Interviewer: What is the target, and where is the site?

Designer: It is subunit IIB of a PTS galactitol transporter from the Terrabacteria group. The site spans helices and loops, mixing nonpolar side chains with serines, threonines and lysines.

Interviewer: The target sequence is: MKKKVIVACGGAVATSTVAANAVVDLAKENGIDIEIAQVRISEIGSNLPADLIVTTSKVKRDYGVPLITGMPFISGIGVEKTKAKILDVLKK

The starting minibinder, 67 residues long, is: SAEDRVRSLVAAAVRIAKRIEKEAAEKGKENDDETDSKINLAFLGVVRRISDSQFPLALSLFRKAMQ

The two are predicted to dock like this:
Amino acid sequence: MKKKVIVACGGAVATSTVAANAVVDLAKENGIDIEIAQVRISEIGSNLPADLIVTTSKVKRDYGVPLITGMPFISGIGVEKTKAKILDVLKK
Amino acid sequence: SAEDRVRSLVAAAVRIAKRIEKEAAEKGKENDDETDSKINLAFLGVVRRISDSQFPLALSLFRKAMQ
Repeated sequence: MKKKVIVACGGAVATSTVAANAVVDLAKENGIDIEIAQVRISEIGSNLPADLIVTTSKVKRDYGVPLITGMPFISGIGVEKTKAKILDVLKK
Repeated sequence: SAEDRVRSLVAAAVRIAKRIEKEAAEKGKENDDETDSKINLAFLGVVRRISDSQFPLALSLFRKAMQ
């Protein structure tokens, strides 16, 4: 069953692209079939339902969907913990 | 220059991140999620103030300083 991941940024599109590529690579490494919707923060609501939201900007709203920061993929800090959190969501 | 501005923004974020790391180490909380999140927020402050074309320089400088 294909999982849907929303990858959202506030304005720096390069950050959401890096995060999206990291999520795609992680899913491939783990045999998980996913679909990416790469959007701006303001467009998250219109792209629901989804299984996971990954953001590279602060998000204040609760969408009722697991939300994980993608900034570790950008900075290199906390990458492995972030991968584990994402896999926990996508393997359910 | 635009490059000098990027270097200054990154230097400020590195100072903040290094202080966060030092404070976490003093509390025995190195590499916990809260520490990582605070450091990533400092770098996000740079990312939102630069253009996409400046991003590779900013990232390179930040990663080098934080290794």

What are the comparisons based on?

Designer: Structures and binding outcomes alike are computed predictions about the interface, with no experiment behind them.

Interviewer: The first candidate is N40M/V47W, in the binder's second helix. The start has no reliable pose, so the contacts of Asn40 and Val47 are unknown. Does binding survive intact?

Designer: No, it is predicted to weaken. This candidate cannot be placed reliably either, and neither edit can be blamed alone. The start remains the running best.

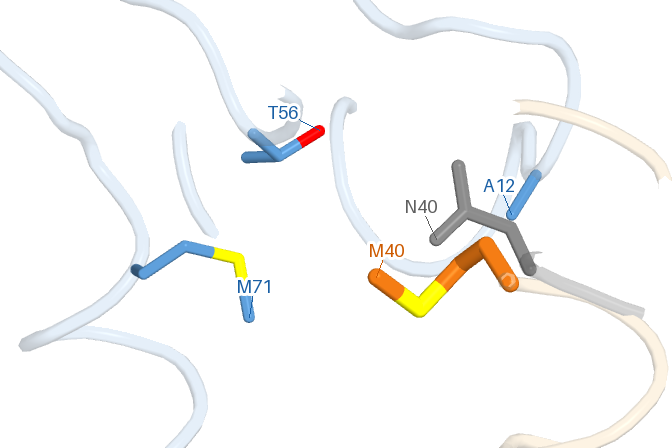
N40M near target Ala12, Thr56 and Met71, with the old binder laid onto the new pose, the old side chain gray, the new one orange and target residues blue. Each close-up shows one of several predicted models, with close polar atoms joined by dashes; the description keeps to bonds found in a majority of the models.

Interviewer: D36N/N40R removes a negative charge from that helix and adds a positive one. True or false: compared with the running best, binding changes very little.

Designer: False; predicted binding deteriorates. There is still no dependable pose to explain why.

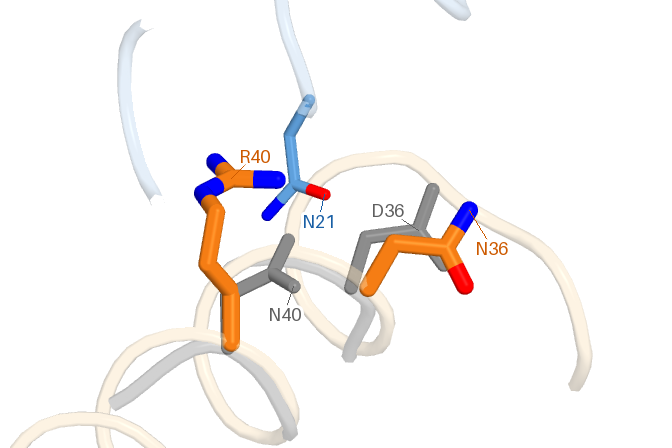
D36N/N40R with target Asn21, the old binder laid onto the new pose.

Interviewer: What does N40V, swapping the binder's asparagine for a small branched hydrocarbon, do to affinity?

Designer: Reduces it, in the prediction. Losing the polar amide may matter, but the placement is too uncertain to say.

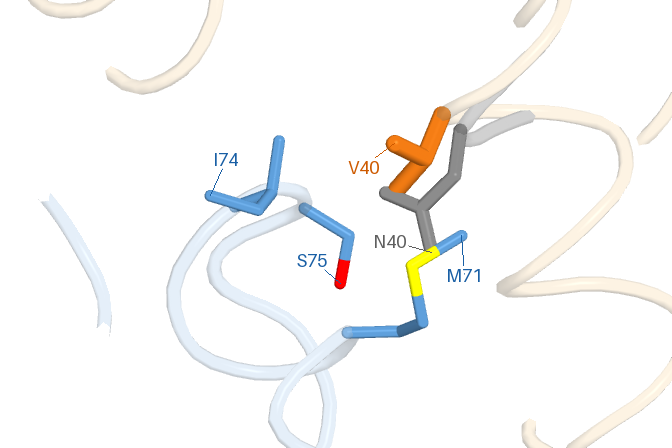
N40V near target Met71, Ile74 and Ser75, the old binder laid onto the new pose.

Interviewer: How's binding affected by N40Y, which puts an aromatic ring there?

Designer: Negatively, as modelled, and again without trustworthy contacts. The start stays in place.

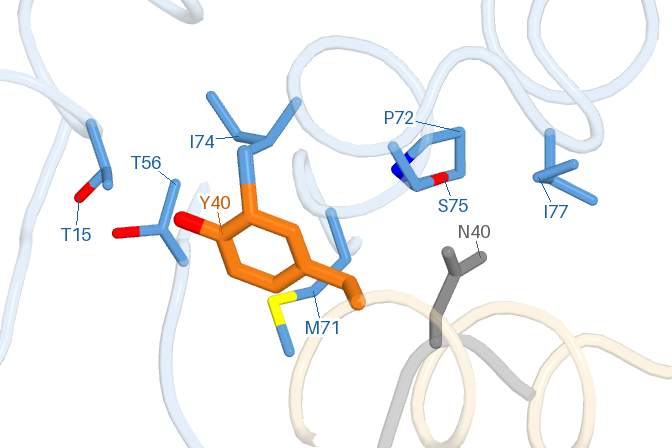
N40Y with target residues including Met71, Pro72, Ser75 and Ile77.

Interviewer: N31G/D36I changes the binder's loop residue Asn31 along with Asp36, neither with known contacts. Does binding survive that?

Designer: Yes, and it is predicted to improve, making this the running best. A credible pose appears: binder Gly31 forms a backbone hydrogen bond to target Lys81, and Ile36 rests against target Gly78 and Lys81. Glycine may let the loop turn more easily, while isoleucine may suit the exposed glycine and the lysine's hydrocarbon stem. The credit belongs to the pair.

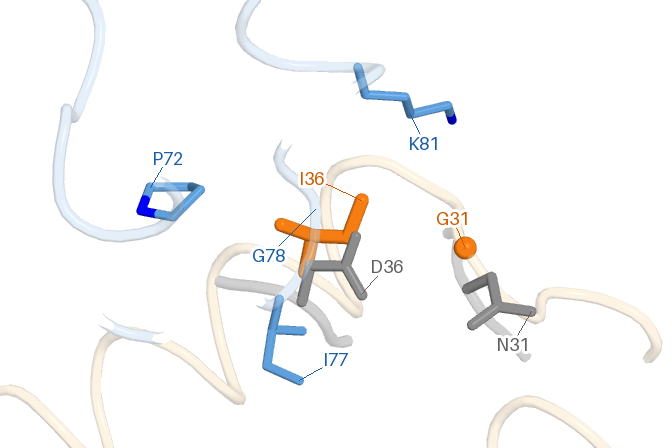
N31G/D36I with target Pro72, Ile77, Gly78 and Lys81.

Interviewer: In this pose, binder Asn40 lies against target Met71 and Pro72 and hydrogen-bonds to Ser75 and the Ile77 backbone. True or false: N40S makes little difference.

Designer: False; computed binding deteriorates, and the pose becomes uncertain. Serine is polar too, but probably too short to bridge the same partners.

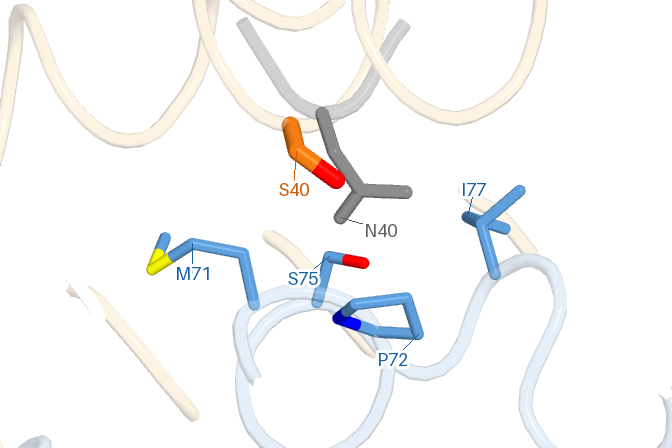
N40S with target Met71, Pro72, Ser75 and Ile77.

Interviewer: What does N40L, replacing that same hydrogen-bonding amide with leucine, do to affinity?

Designer: Reduces it sharply, by prediction, and no clear pose remains. Leucine has roughly asparagine's shape, but its side chain cannot hydrogen-bond, which suggests that filling the space is not enough.

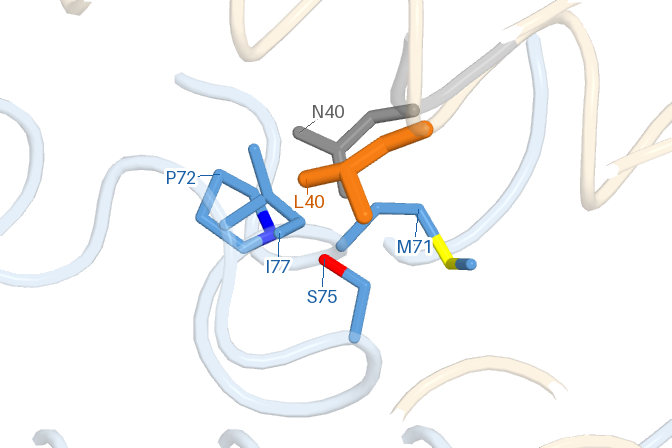
N40L laid onto the earlier design's pose, with target Met71, Pro72, Ser75 and Ile77.

Interviewer: Binder Ile36 touches target Gly78 and Lys81. How's binding affected by I36V?

Designer: Negatively, in the model, and the placement is no longer dependable. Valine is just one carbon smaller, so the packing may need isoleucine's reach.

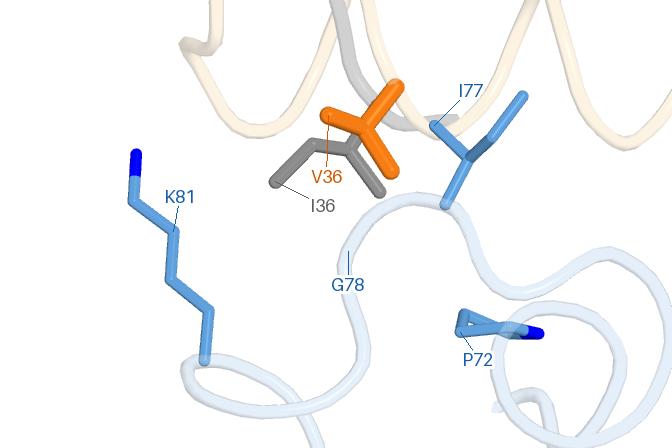
I36V with target Pro72, Ile77, Gly78 and Lys81.

Interviewer: N40H puts histidine where binder Asn40 meets target Ser75 and the Ile77 backbone. Does binding come through intact?

Designer: No, it is expected to weaken greatly, and the pose is unresolved. Histidine can donate and accept hydrogen bonds, but its ring may be too bulky or present them at unsuitable angles.

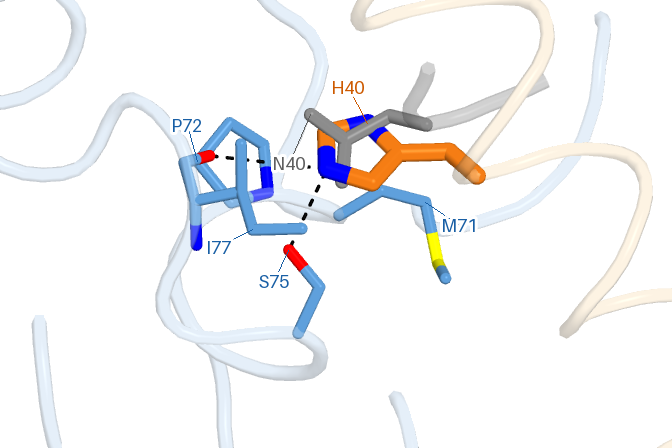
N40H with target Met71, Pro72, Ser75 and Ile77.

Interviewer: I36Y/N40F replaces both Ile36, beside target Gly78 and Lys81, and Asn40, beside target Met71 and Pro72. True or false: binding hardly changes.

Designer: False; predicted binding deteriorates severely, with no reliable placement. The rings may crowd the site, and phenylalanine cannot replace the amide's hydrogen bonds, but the effects cannot be separated.

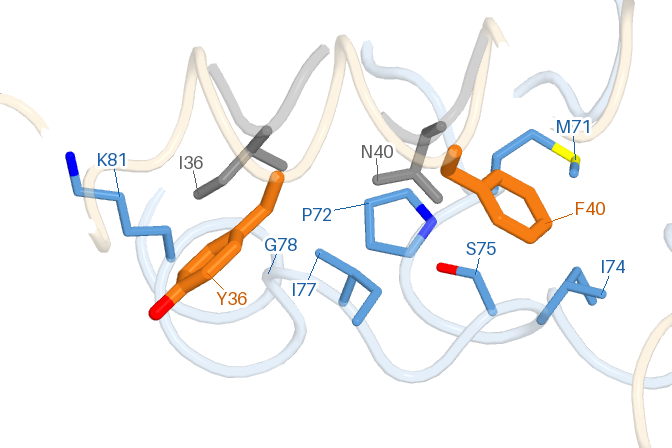
I36Y/N40F laid onto the earlier design's pose, with target residues including Met71, Ser75, Gly78 and Lys81.

Interviewer: On the binder's third helix, Arg63 hydrogen-bonds to the backbone of target Ile74. What does R63Y do to affinity?

Designer: Reduces predicted affinity a great deal, leaving the pose in doubt. Arginine's long, flexible side chain suits reaching a backbone carbonyl, which a rigid tyrosine probably cannot do from here. The running best still carries only N31G/D36I.

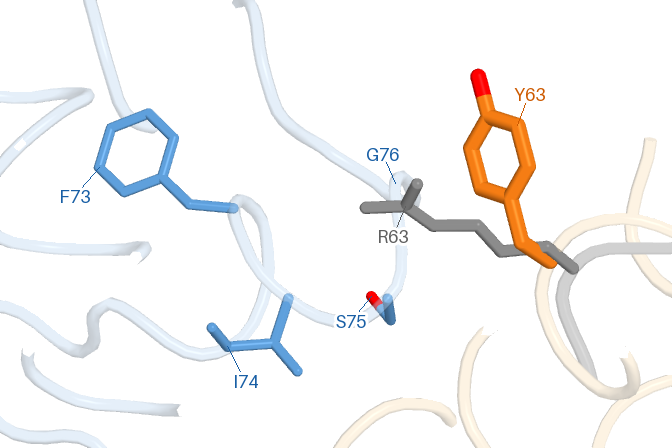
R63Y with target Phe73, Ile74, Ser75 and Gly76.

Interviewer: Phe55, on the same binder helix, contacts target Ala14, Thr15 and Ile74. How's binding affected by F55L?

Designer: Positively, as computed, so the edit joins the running best. Leu55 keeps Ala14 and Thr15 but gives up Ile74, while binder Asp52 gains a hydrogen bond to the Ala14 backbone. The smaller side chain may let this end of the helix settle closer.

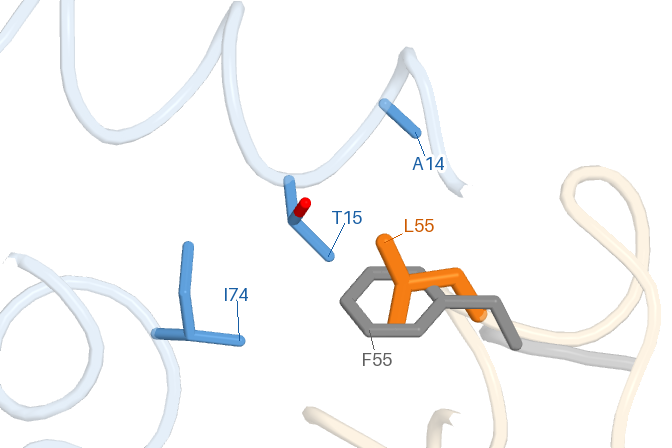
F55L with target Ala14, Thr15 and Ile74.

Interviewer: Asp33, in the binder's second helix, forms salt bridges with target Lys81 and Lys85. Does binding survive D33Y intact?

Designer: No, modelled binding weakens. Tyr33 lies against those lysines and target Ile68 and Thr69, but the salt bridges are gone. Elsewhere, binder Phe62 gains contact with target Ile77, and binder Arg63 bonds to the target's Ser75 backbone. However, the hydrogen bonds from binder Gly31 and Asp52 disappear, as does binder Phe43's contact with target Ile74. The new contacts apparently do not repay those losses, so Asp33 stays.

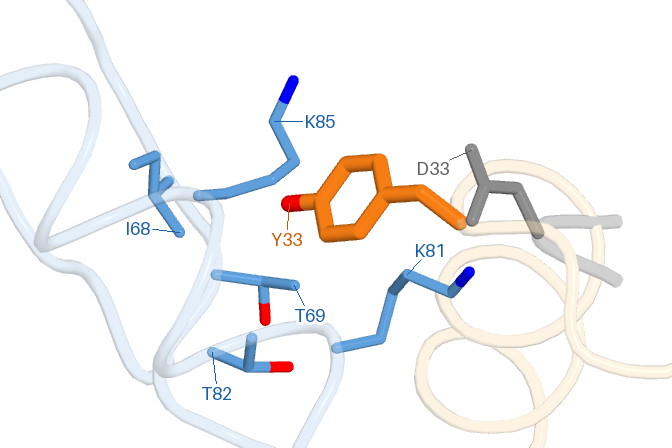
D33Y with target Ile68, Thr69, Lys81, Thr82 and Lys85.

Interviewer: I36A shortens the binder side chain resting on target Gly78 and Lys81 to a methyl. True or false: binding stays much the same.

Designer: False; it deteriorates steeply in the prediction. Ala36 only grazes target Ile77. Together with valine's result, this suggests that the position needs enough nonpolar bulk to span the gap.

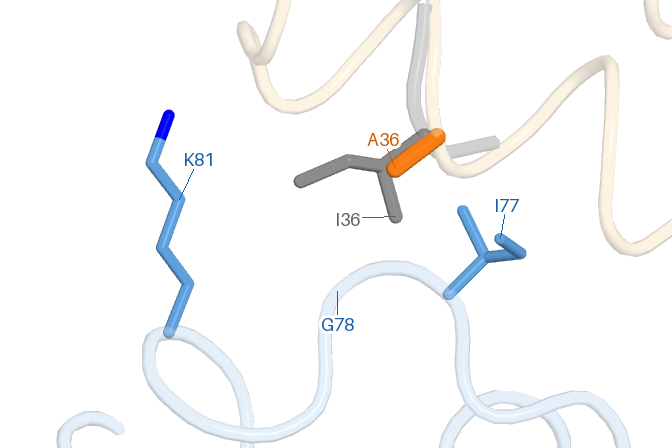
I36A with target Ile77, Gly78 and Lys81.

Interviewer: Leu59, in the binder's third helix, sits against target Ile74. What does L59M do to affinity?

Designer: Raises it greatly, by prediction, and the edit enters the running best. Met59 keeps Ile74 and also reaches target Val18, while binder Arg63 gains packing against target Ser75. Methionine's longer, unbranched chain probably lets it lie across both nonpolar residues.

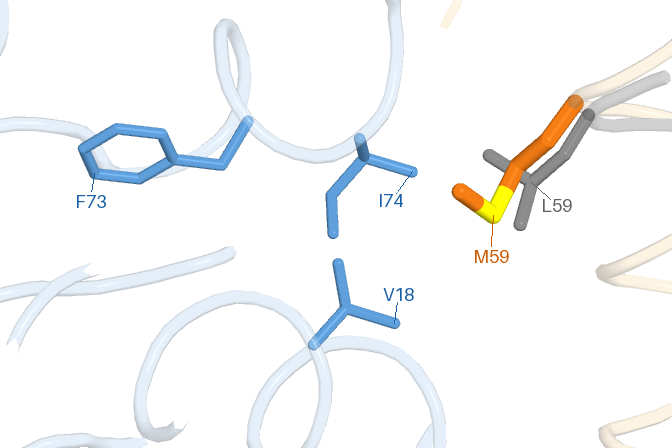
L59M with target Val18, Phe73 and Ile74.

Interviewer: Binder Asp52, on that helix, now touches target Ala12 and Ala14 and hydrogen-bonds to the backbone of Val13 and Ala14. How's binding affected by D52L?

Designer: Negatively, according to the prediction, so Asp52 stays. Leu52 retains only the Ala12 contact. The target's side chains here are nonpolar, but its backbone NH groups probably favor a carboxylate partner.

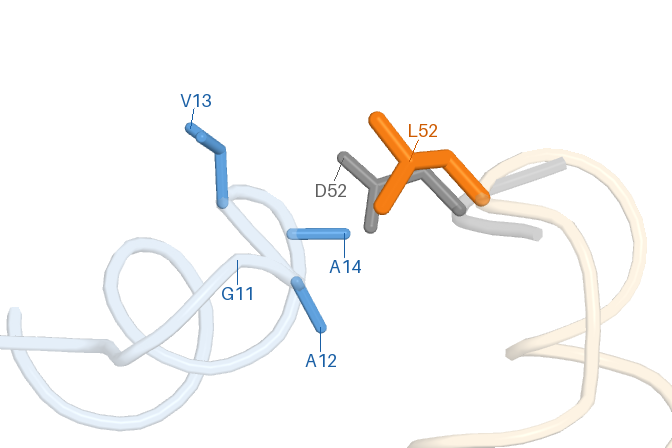
D52L with target Gly11, Ala12, Val13 and Ala14.

Interviewer: Which candidate ranks best overall?

Designer: The one carrying N31G/D36I/F55L/L59M. Its predicted binding is far better than the start's, and its interface is modelled with confidence.

Its sequence is: SAEDRVRSLVAAAVRIAKRIEKEAAEKGKEGDDETISKINLAFLGVVRRISDSQLPLAMSLFRKAMQ

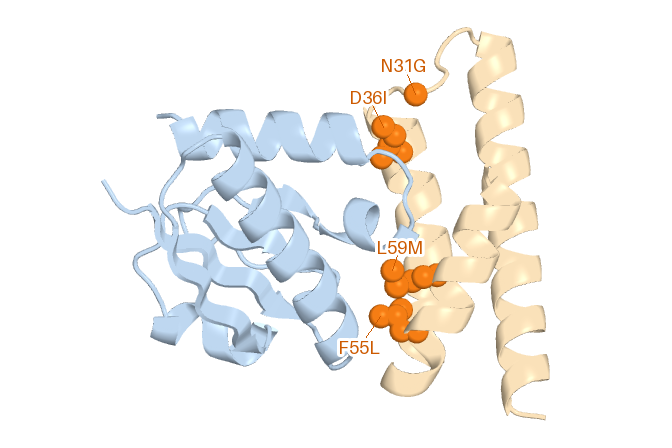
The whole final complex, target pale blue and binder pale orange, with side chains that differ from the start as orange spheres.

Interviewer: So what does this target want from a binder?

Designer: The predictions favor closely fitted nonpolar packing combined with polar groups that meet the target's backbone. On the binder's second helix, that means a compact amide at Asn40 for target Ser75 and the Ile77 backbone, an acid at Asp33 for target Lys81 and Lys85, and isoleucine's reach at position 36. The binder's loop Gly31 accompanies these, though its contribution is never isolated.

On the third helix, they favor Asp52 for the backbone of target Val13 and Ala14, leucine over phenylalanine at 55, a flexible Met59 across target Val18 and Ile74, and Arg63 for the backbone of target Phe73 and Ile74. Binder Ile39, Phe43, Leu44, Phe62 and Met66 add packing, but no candidate varies them.

The predictions argue against shrinking binder Ile36, against every replacement tried for Asn40, and against trading the charged groups at 33, 52 or 63 for the aromatic or aliphatic side chains tried there, even where the neighboring target surface looks greasy.